Nanobody mutations against a SiaC family protein

The target is a SiaC family regulatory phosphoprotein domain-containing protein from Pseudomonadota, possibly just one domain of it. The site is a helical surface where hydrophobic side chains lie among polar and charged ones.

Target sequence: MTDIYIPATSDTPEINFKFSSNTLSMSGEAYPENGVEFFRPILRQLQSHLTSLNGDAIEFNFQLTYFNSVSTKIFFSMFELLNEYAKAHPNCVLLNWHHDEDDDTILELGQDIQEDFTWIDFNAVVLA

The starting binder is a nanobody of 112 residues: EVQLVESGGGLVQAGGSLRLSCVASGITIRGHLMAWYRQPPGNERDWVATIFPATTSAADSVKGRFTVSRDNAKNTLYLQMNSLEPEDTATYYCWDLLYMIWGQGTLVTVSS

Predicted starting complex, target first:
Amino acid sequence: MTDIYIPATSDTPEINFKFSSNTLSMSGEAYPENGVEFFRPILRQLQSHLTSLNGDAIEFNFQLTYFNSVSTKIFFSMFELLNEYAKAHPNCVLLNWHHDEDDDTILELGQDIQEDFTWIDFNAVVLA
Amino acid sequence: EVQLVESGGGLVQAGGSLRLSCVASGITIRGHLMAWYRQPPGNERDWVATIFPATTSAADSVKGRFTVSRDNAKNTLYLQMNSLEPEDTATYYCWDLLYMIWGQGTLVTVSS
Repeated sequence: MTDIYIPATSDTPEINFKFSSNTLSMSGEAYPENGVEFFRPILRQLQSHLTSLNGDAIEFNFQLTYFNSVSTKIFFSMFELLNEYAKAHPNCVLLNWHHDEDDDTILELGQDIQEDFTWIDFNAVVLA
Repeated sequence: EVQLVESGGGLVQAGGSLRLSCVASGITIRGHLMAWYRQPPGNERDWVATIFPATTSAADSVKGRFTVSRDNAKNTLYLQMNSLEPEDTATYYCWDLLYMIWGQGTLVTVSS
């Protein structure tokens, strides 16, 4: 599976999905005009990659500082994919949820994700 | 143009069985994470079962009675529902994660 790198723009995040090392990250801000169209090829590659694995560990670094409601729904879809992988392979998915110390909104979303996707190992990290 | 169309709903007595179908058009569903949800009358939509190539899973309330499966050649998702109970009465919806789309739903009514 080929690694994905998409540089950040003013309204789309940096995507750095290193499938070759199972280290995935998103950073910056996410409010694209057509979020579904921006994220679908990324979701397709993630879905395909997870299907090809057999218990390999995955680390996902969530490092977004702002995102809109469409992007939030897409993030829940990404984590649903990861959670199904983790059900088949317990303890194989680590989600590092980065948040600013003063940003309760992002932290609360992370807590919702932890509550909804119980097979994912969740780690809250304060951004420097 | 992408559509999911459910069928197979109807009236059934408690203890009975039904098989729901969800035919996809405009996309190929092979390898997709797909799910069944249901909406009981006057309630919110509840998760029922999920299929992904490596796994299937089901809500505790239906585990052992409902089985999700997929026929890639027919581009169709199935929900086999056995030992139906009146609380299974709901409109059942098919969902595809990659395209984030729902079907129109098929009504299942279980009489006592």

Numbering is sequential along each chain and follows no antibody scheme. Every structure and outcome here comes from a computational model, so real binding may differ. Each mutant is made from the incumbent, the best design so far, and compared with it.

1. Q: What does F52L do in the binder's CDR2? A: It is computed to be strongly unfavorable. Phe52 lies against the target's Gln47, Leu50, Leu81 and Glu84, whereas the leucine mutant cannot be placed reliably. Leucine is hydrophobic too, but probably lacks the breadth to cover this patch. The starting design remains the incumbent.

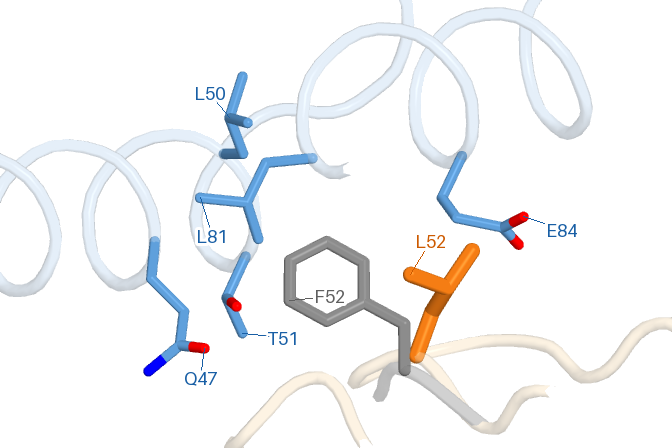
F52L overlaid on the incumbent's pose, with the old side chain gray, the new one orange and target Gln47, Leu50, Thr51, Leu81 and Glu84 blue. These views use one predicted model apiece and draw its polar contacts as dashes; the discussion ignores those that don't recur across predictions.

2. Q: How does M100D fare in CDR3? A: The change is computed to be highly unfavorable. Met100 rests on the target's Ile74, and with aspartate the model finds no dependable pose. A short, charged side chain would likely give up water without gaining a partner on this nonpolar spot. Methionine stays.

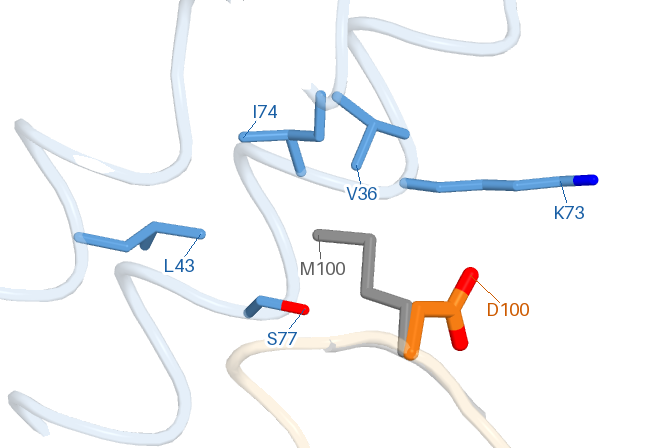
M100D overlaid on the incumbent's pose, near target Val36, Leu43, Ile74 and Ser77.

3. Q: What follows from P53G/A54S/A58Y, all in CDR2? A: Together they are computed to be favorable. Pro53 packs against the target's Thr51, which Gly53 only grazes, but the binder's Phe52 now reaches that threonine. The binder's Ser57 loses its hydrogen bond to target Lys87, and positions 54 and 58 make no lasting contact before or after. A more flexible loop may let Phe52 settle, though no single mutation can be credited. This mutant becomes the incumbent.

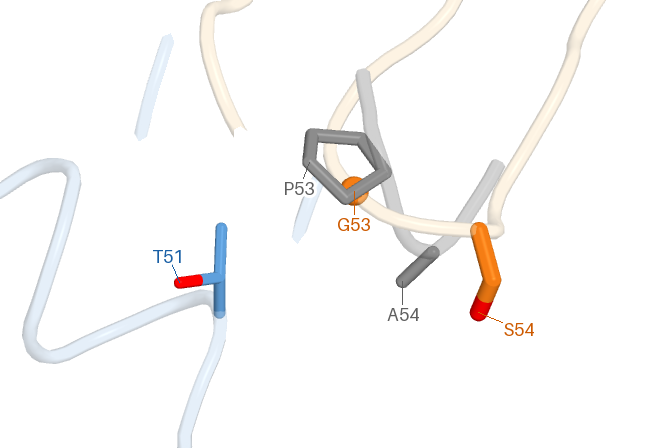
The P53G and A54S mutations, with target Thr51.

4. Q: What is the effect of M100S? A: A large unfavorable effect is computed. Methionine's contact with target Ile74 gives way to an uncertain pose. Serine is neutral, so charge alone is unlikely to explain the aspartate result; both residues lack methionine's long nonpolar reach. The incumbent stands.

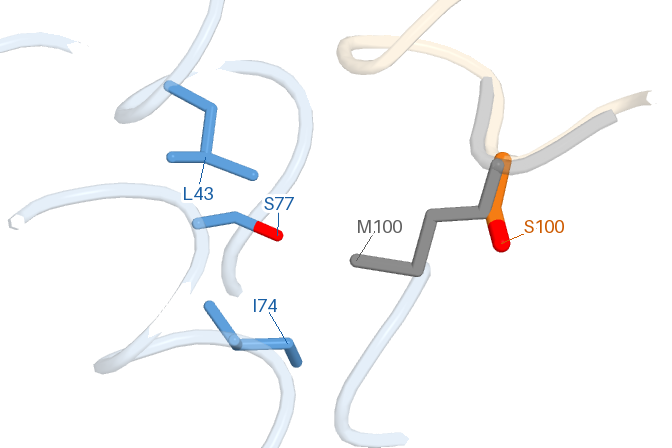
M100S overlaid on the incumbent's pose, beside target Leu43, Ile74 and Ser77.

5. Q: And F52I, back in CDR2? A: This mutation is computed to be very unfavorable. Phe52 now spans target Gln47, Leu50, Thr51, Leu81 and Glu84, while the isoleucine mutant has no trustworthy placement. As with leucine, a branched aliphatic group seems a poor substitute for a flat ring. Phe52 is retained.

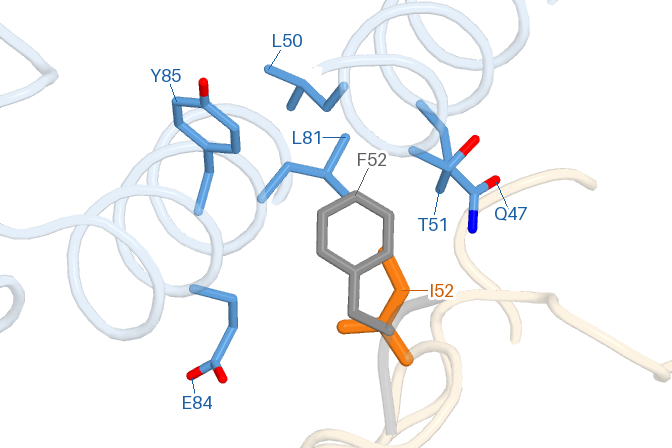
F52I among target Gln47, Leu50, Thr51, Leu81, Glu84 and Tyr85.

6. Q: What comes of R30H in CDR1? A: It is computed to be favorable. Neither arginine nor histidine keeps steady contact with the target, so the contacts do not explain the gain. An indirect effect through loop shape or reduced positive charge is possible. His30 joins the incumbent.

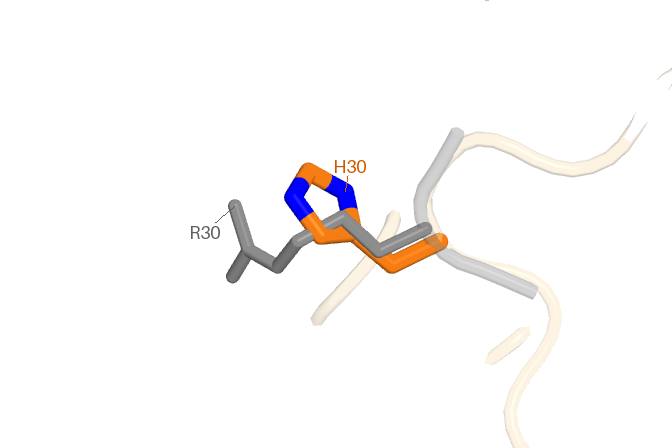
R30H, with no target residue close enough to draw.

7. Q: What happens with Y58A, which restores the original CDR2 residue? A: The reversion is computed to be roughly neutral. Neither side chain engages the target consistently. This suggests that the third mutant's gain came from P53G, A54S or both. The incumbent is unchanged and keeps Tyr58.

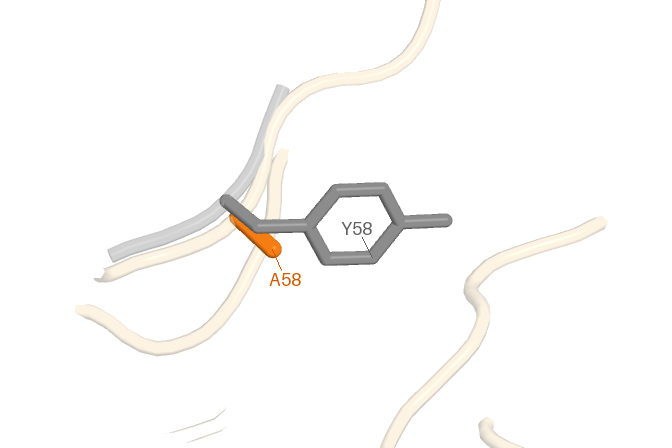
Y58A, with no target residue within drawing range.

8. Q: How does the design respond to W95H in CDR3? A: The response is computed to be sharply unfavorable. Trp95 leans on the target's Glu80, but with histidine the binder's position becomes doubtful. Histidine is aromatic and can donate a hydrogen bond, yet its smaller ring may supply too little surface. Tryptophan remains.

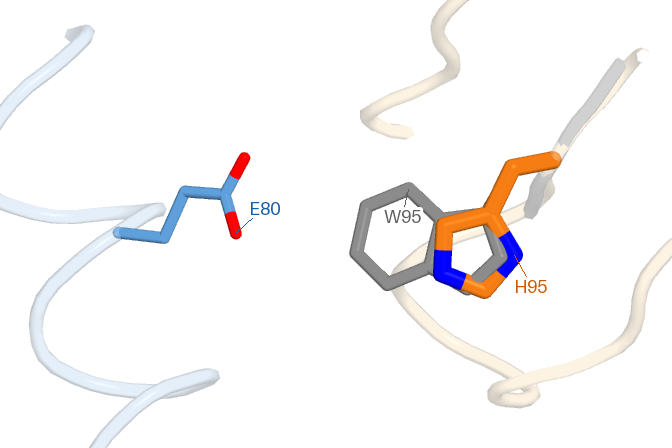
W95H overlaid on the incumbent's pose, next to target Glu80.

9. Q: What about G31V/H32W/L33F in CDR1? A: The combination is computed to be strongly unfavorable. In the incumbent, Gly31 brushes target Gln47 and Thr51, and His32 rests on Gln47. The binder's Leu33 hydrogen-bonds to that glutamine through its backbone and packs against target Glu80, Leu81 and Glu84. The mutant yields no reliable pose. Enlarging all three residues may crowd a close-fitting loop, but their effects cannot be separated, and none is kept.

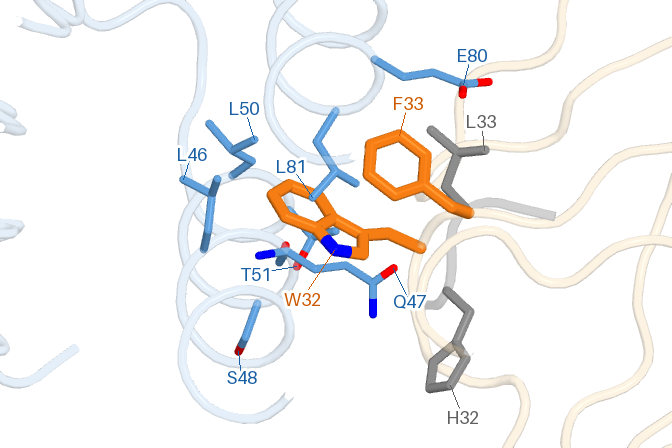
H32W and L33F overlaid on the incumbent's pose, near target Gln47, Leu50, Thr51, Glu80 and Leu81.

10. Q: Where does W95N leave the design? A: It is computed to be highly unfavorable, so the incumbent holds. Tryptophan's packing on target Glu80 is replaced by an unresolved placement. Asparagine, like histidine, could in principle hydrogen-bond to glutamate, which suggests that this position also needs the size of the indole ring.

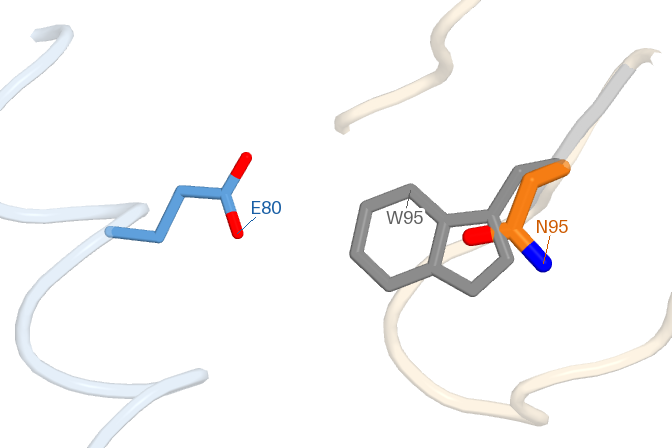
W95N overlaid on the incumbent's pose, with target Glu80.

11. Q: What does L97F bring to CDR3? A: The computed effect is large and unfavorable. Leu97 nestles against target Ser77, Glu80 and Leu81, and the model cannot dock the phenylalanine mutant with confidence. The rigid ring may be too bulky for this partly polar space. The mutation is dropped.

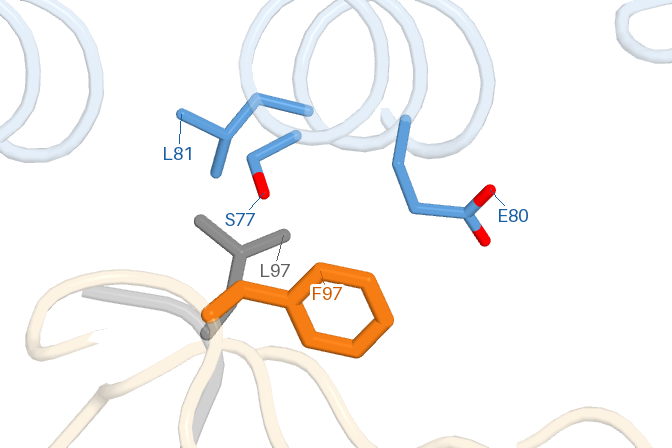
L97F beside target Ser77, Glu80 and Leu81.

12. Q: How does F52S compare with the incumbent? A: It is computed to be far less favorable. Without the ring that covers target Leu50, Leu81 and their neighbors, no dependable pose emerges. Leucine, isoleucine and serine all lose heavily here, pointing to a need for broad aromatic packing. Phe52 stays.

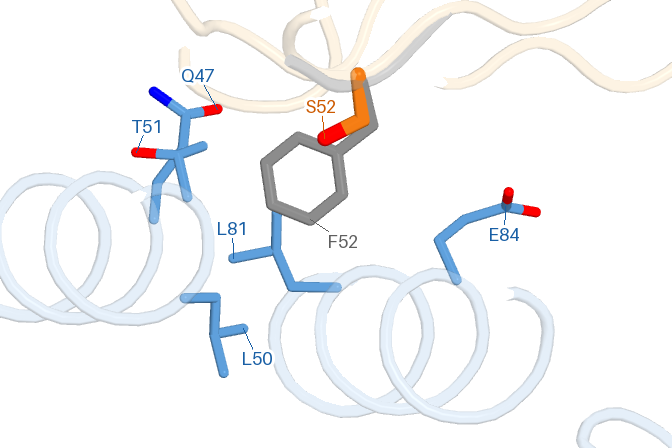
F52S overlaid on the incumbent's pose, amid target Gln47, Leu50, Thr51, Leu81 and Glu84.

13. Q: What results from M100L? A: It is computed to be unfavorable, though less severely than aspartate or serine. Where Met100 packs against target Ile74, Leu100 merely skims target Ser77. Hydrophobic character seems to help preserve a pose, but reaching Ile74 probably takes a longer, unbranched chain. The incumbent keeps methionine.

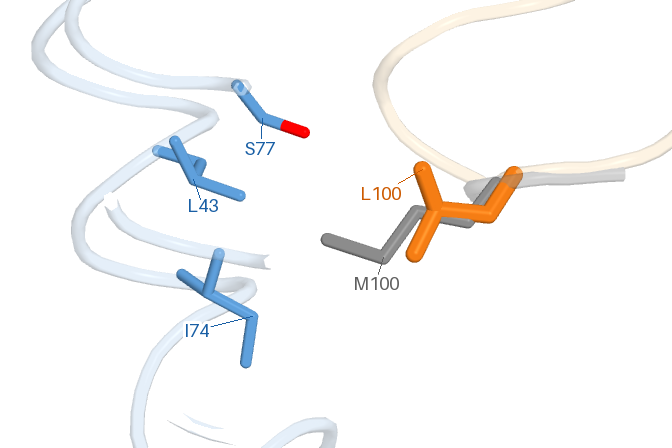
M100L near target Leu43, Ile74 and Ser77.

14. Q: What does G31S/G53K/M100I do across the three loops? A: This set is computed to be very unfavorable. In the incumbent both glycines lie lightly against target Thr51, Gly31 also grazes target Gln47, and Met100 meets target Ile74. The mutant's placement is uncertain. Losing methionine fits the earlier results, but adding side chains at either glycine could also matter. None is carried forward.

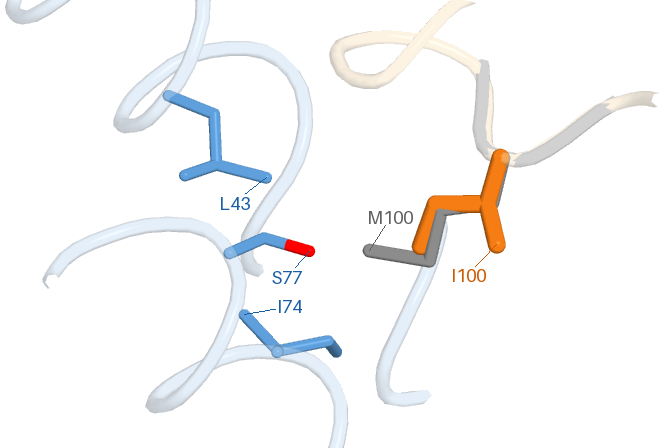
M100I overlaid on the incumbent's pose, with target Leu43, Ile74 and Ser77.

15. Q: How does Y99L play out in CDR3? A: It is computed to be strongly unfavorable. Tyr99 packs on target Arg40 and hydrogen-bonds to target Arg44, while Leu99 makes only a backbone hydrogen bond to Arg40. The binder's Trp95 and Leu98 also lose their packing on target Glu80 and Arg40, respectively. The binder's Ser57 regains its bond to target Lys87 and packs against it, but this seems insufficient compensation. A polar aromatic ring probably suits the arginines and steadies the loop, and tyrosine is kept.

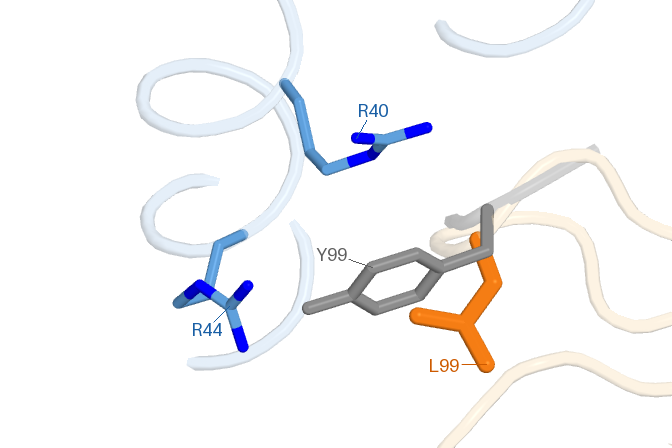
Y99L with target Arg40 and Arg44.

16. Q: What is the outcome of L97N in CDR3? A: It is computed to be favorable. Leu97 only packs against target Ser77, Glu80 and Leu81. Asn97 still packs on Ser77 and Leu81, and adds hydrogen bonds to Glu80 and the Ser77 backbone. Elsewhere in the binder, Trp95 trades packing for a hydrogen bond to target Glu80, Ser57 bonds again to target Lys87, and Met100 reaches target Val36, while Leu33 loses its backbone bond to target Gln47. A compact amide appears to fit where phenylalanine does not, and to satisfy polar groups that leucine cannot. This mutant becomes the incumbent.

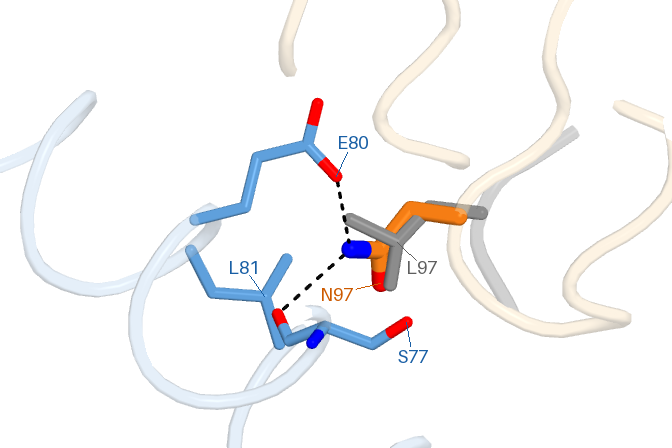
L97N with target Ser77, Glu80 and Leu81.

The best design overall carries R30H/P53G/A54S/A58Y/L97N. It is computed to be far more favorable than the start, and its interface is predicted with confidence.

Final sequence: EVQLVESGGGLVQAGGSLRLSCVASGITIHGHLMAWYRQPPGNERDWVATIFGSTTSYADSVKGRFTVSRDNAKNTLYLQMNSLEPEDTATYYCWDNLYMIWGQGTLVTVSS

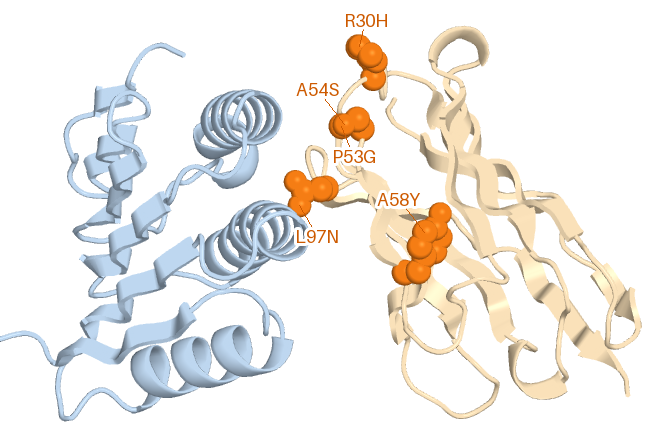
The whole final complex, with the target pale blue, the binder pale orange and side chains that differ from the start as orange spheres.

What does this target want from a binder? The predictions favor phenylalanine at binder position 52, spread over target Gln47, Leu50, Thr51 and Leu81, and a long, flexible methionine at 100, reaching target Val36, Ile74 and Ser77. Around target Glu80 they favor a large tryptophan at 95 and a compact asparagine at 97, both forming hydrogen bonds. Against target Arg40 they favor tyrosine at 99.

Other binder residues support the modelled interface without having been tested individually. Leu98 packs on target Arg40, Leu43 and Arg44, and Leu33 on target Glu80, Leu81 and Glu84. Gly31 bonds through its backbone to target Gln47, and Ser57 bonds to target Glu84 and Lys87. The predictions also prefer histidine to arginine at 30, away from the contacts, and Gly53 with Ser54 to the original pair, while tyrosine and alanine serve about equally at 58.

The predictions argue against shrinking the aromatic residues at 52, 95 and 99, putting a short polar or branched side chain at 100, placing a bulky ring at 97, or enlarging positions 31 to 33 together.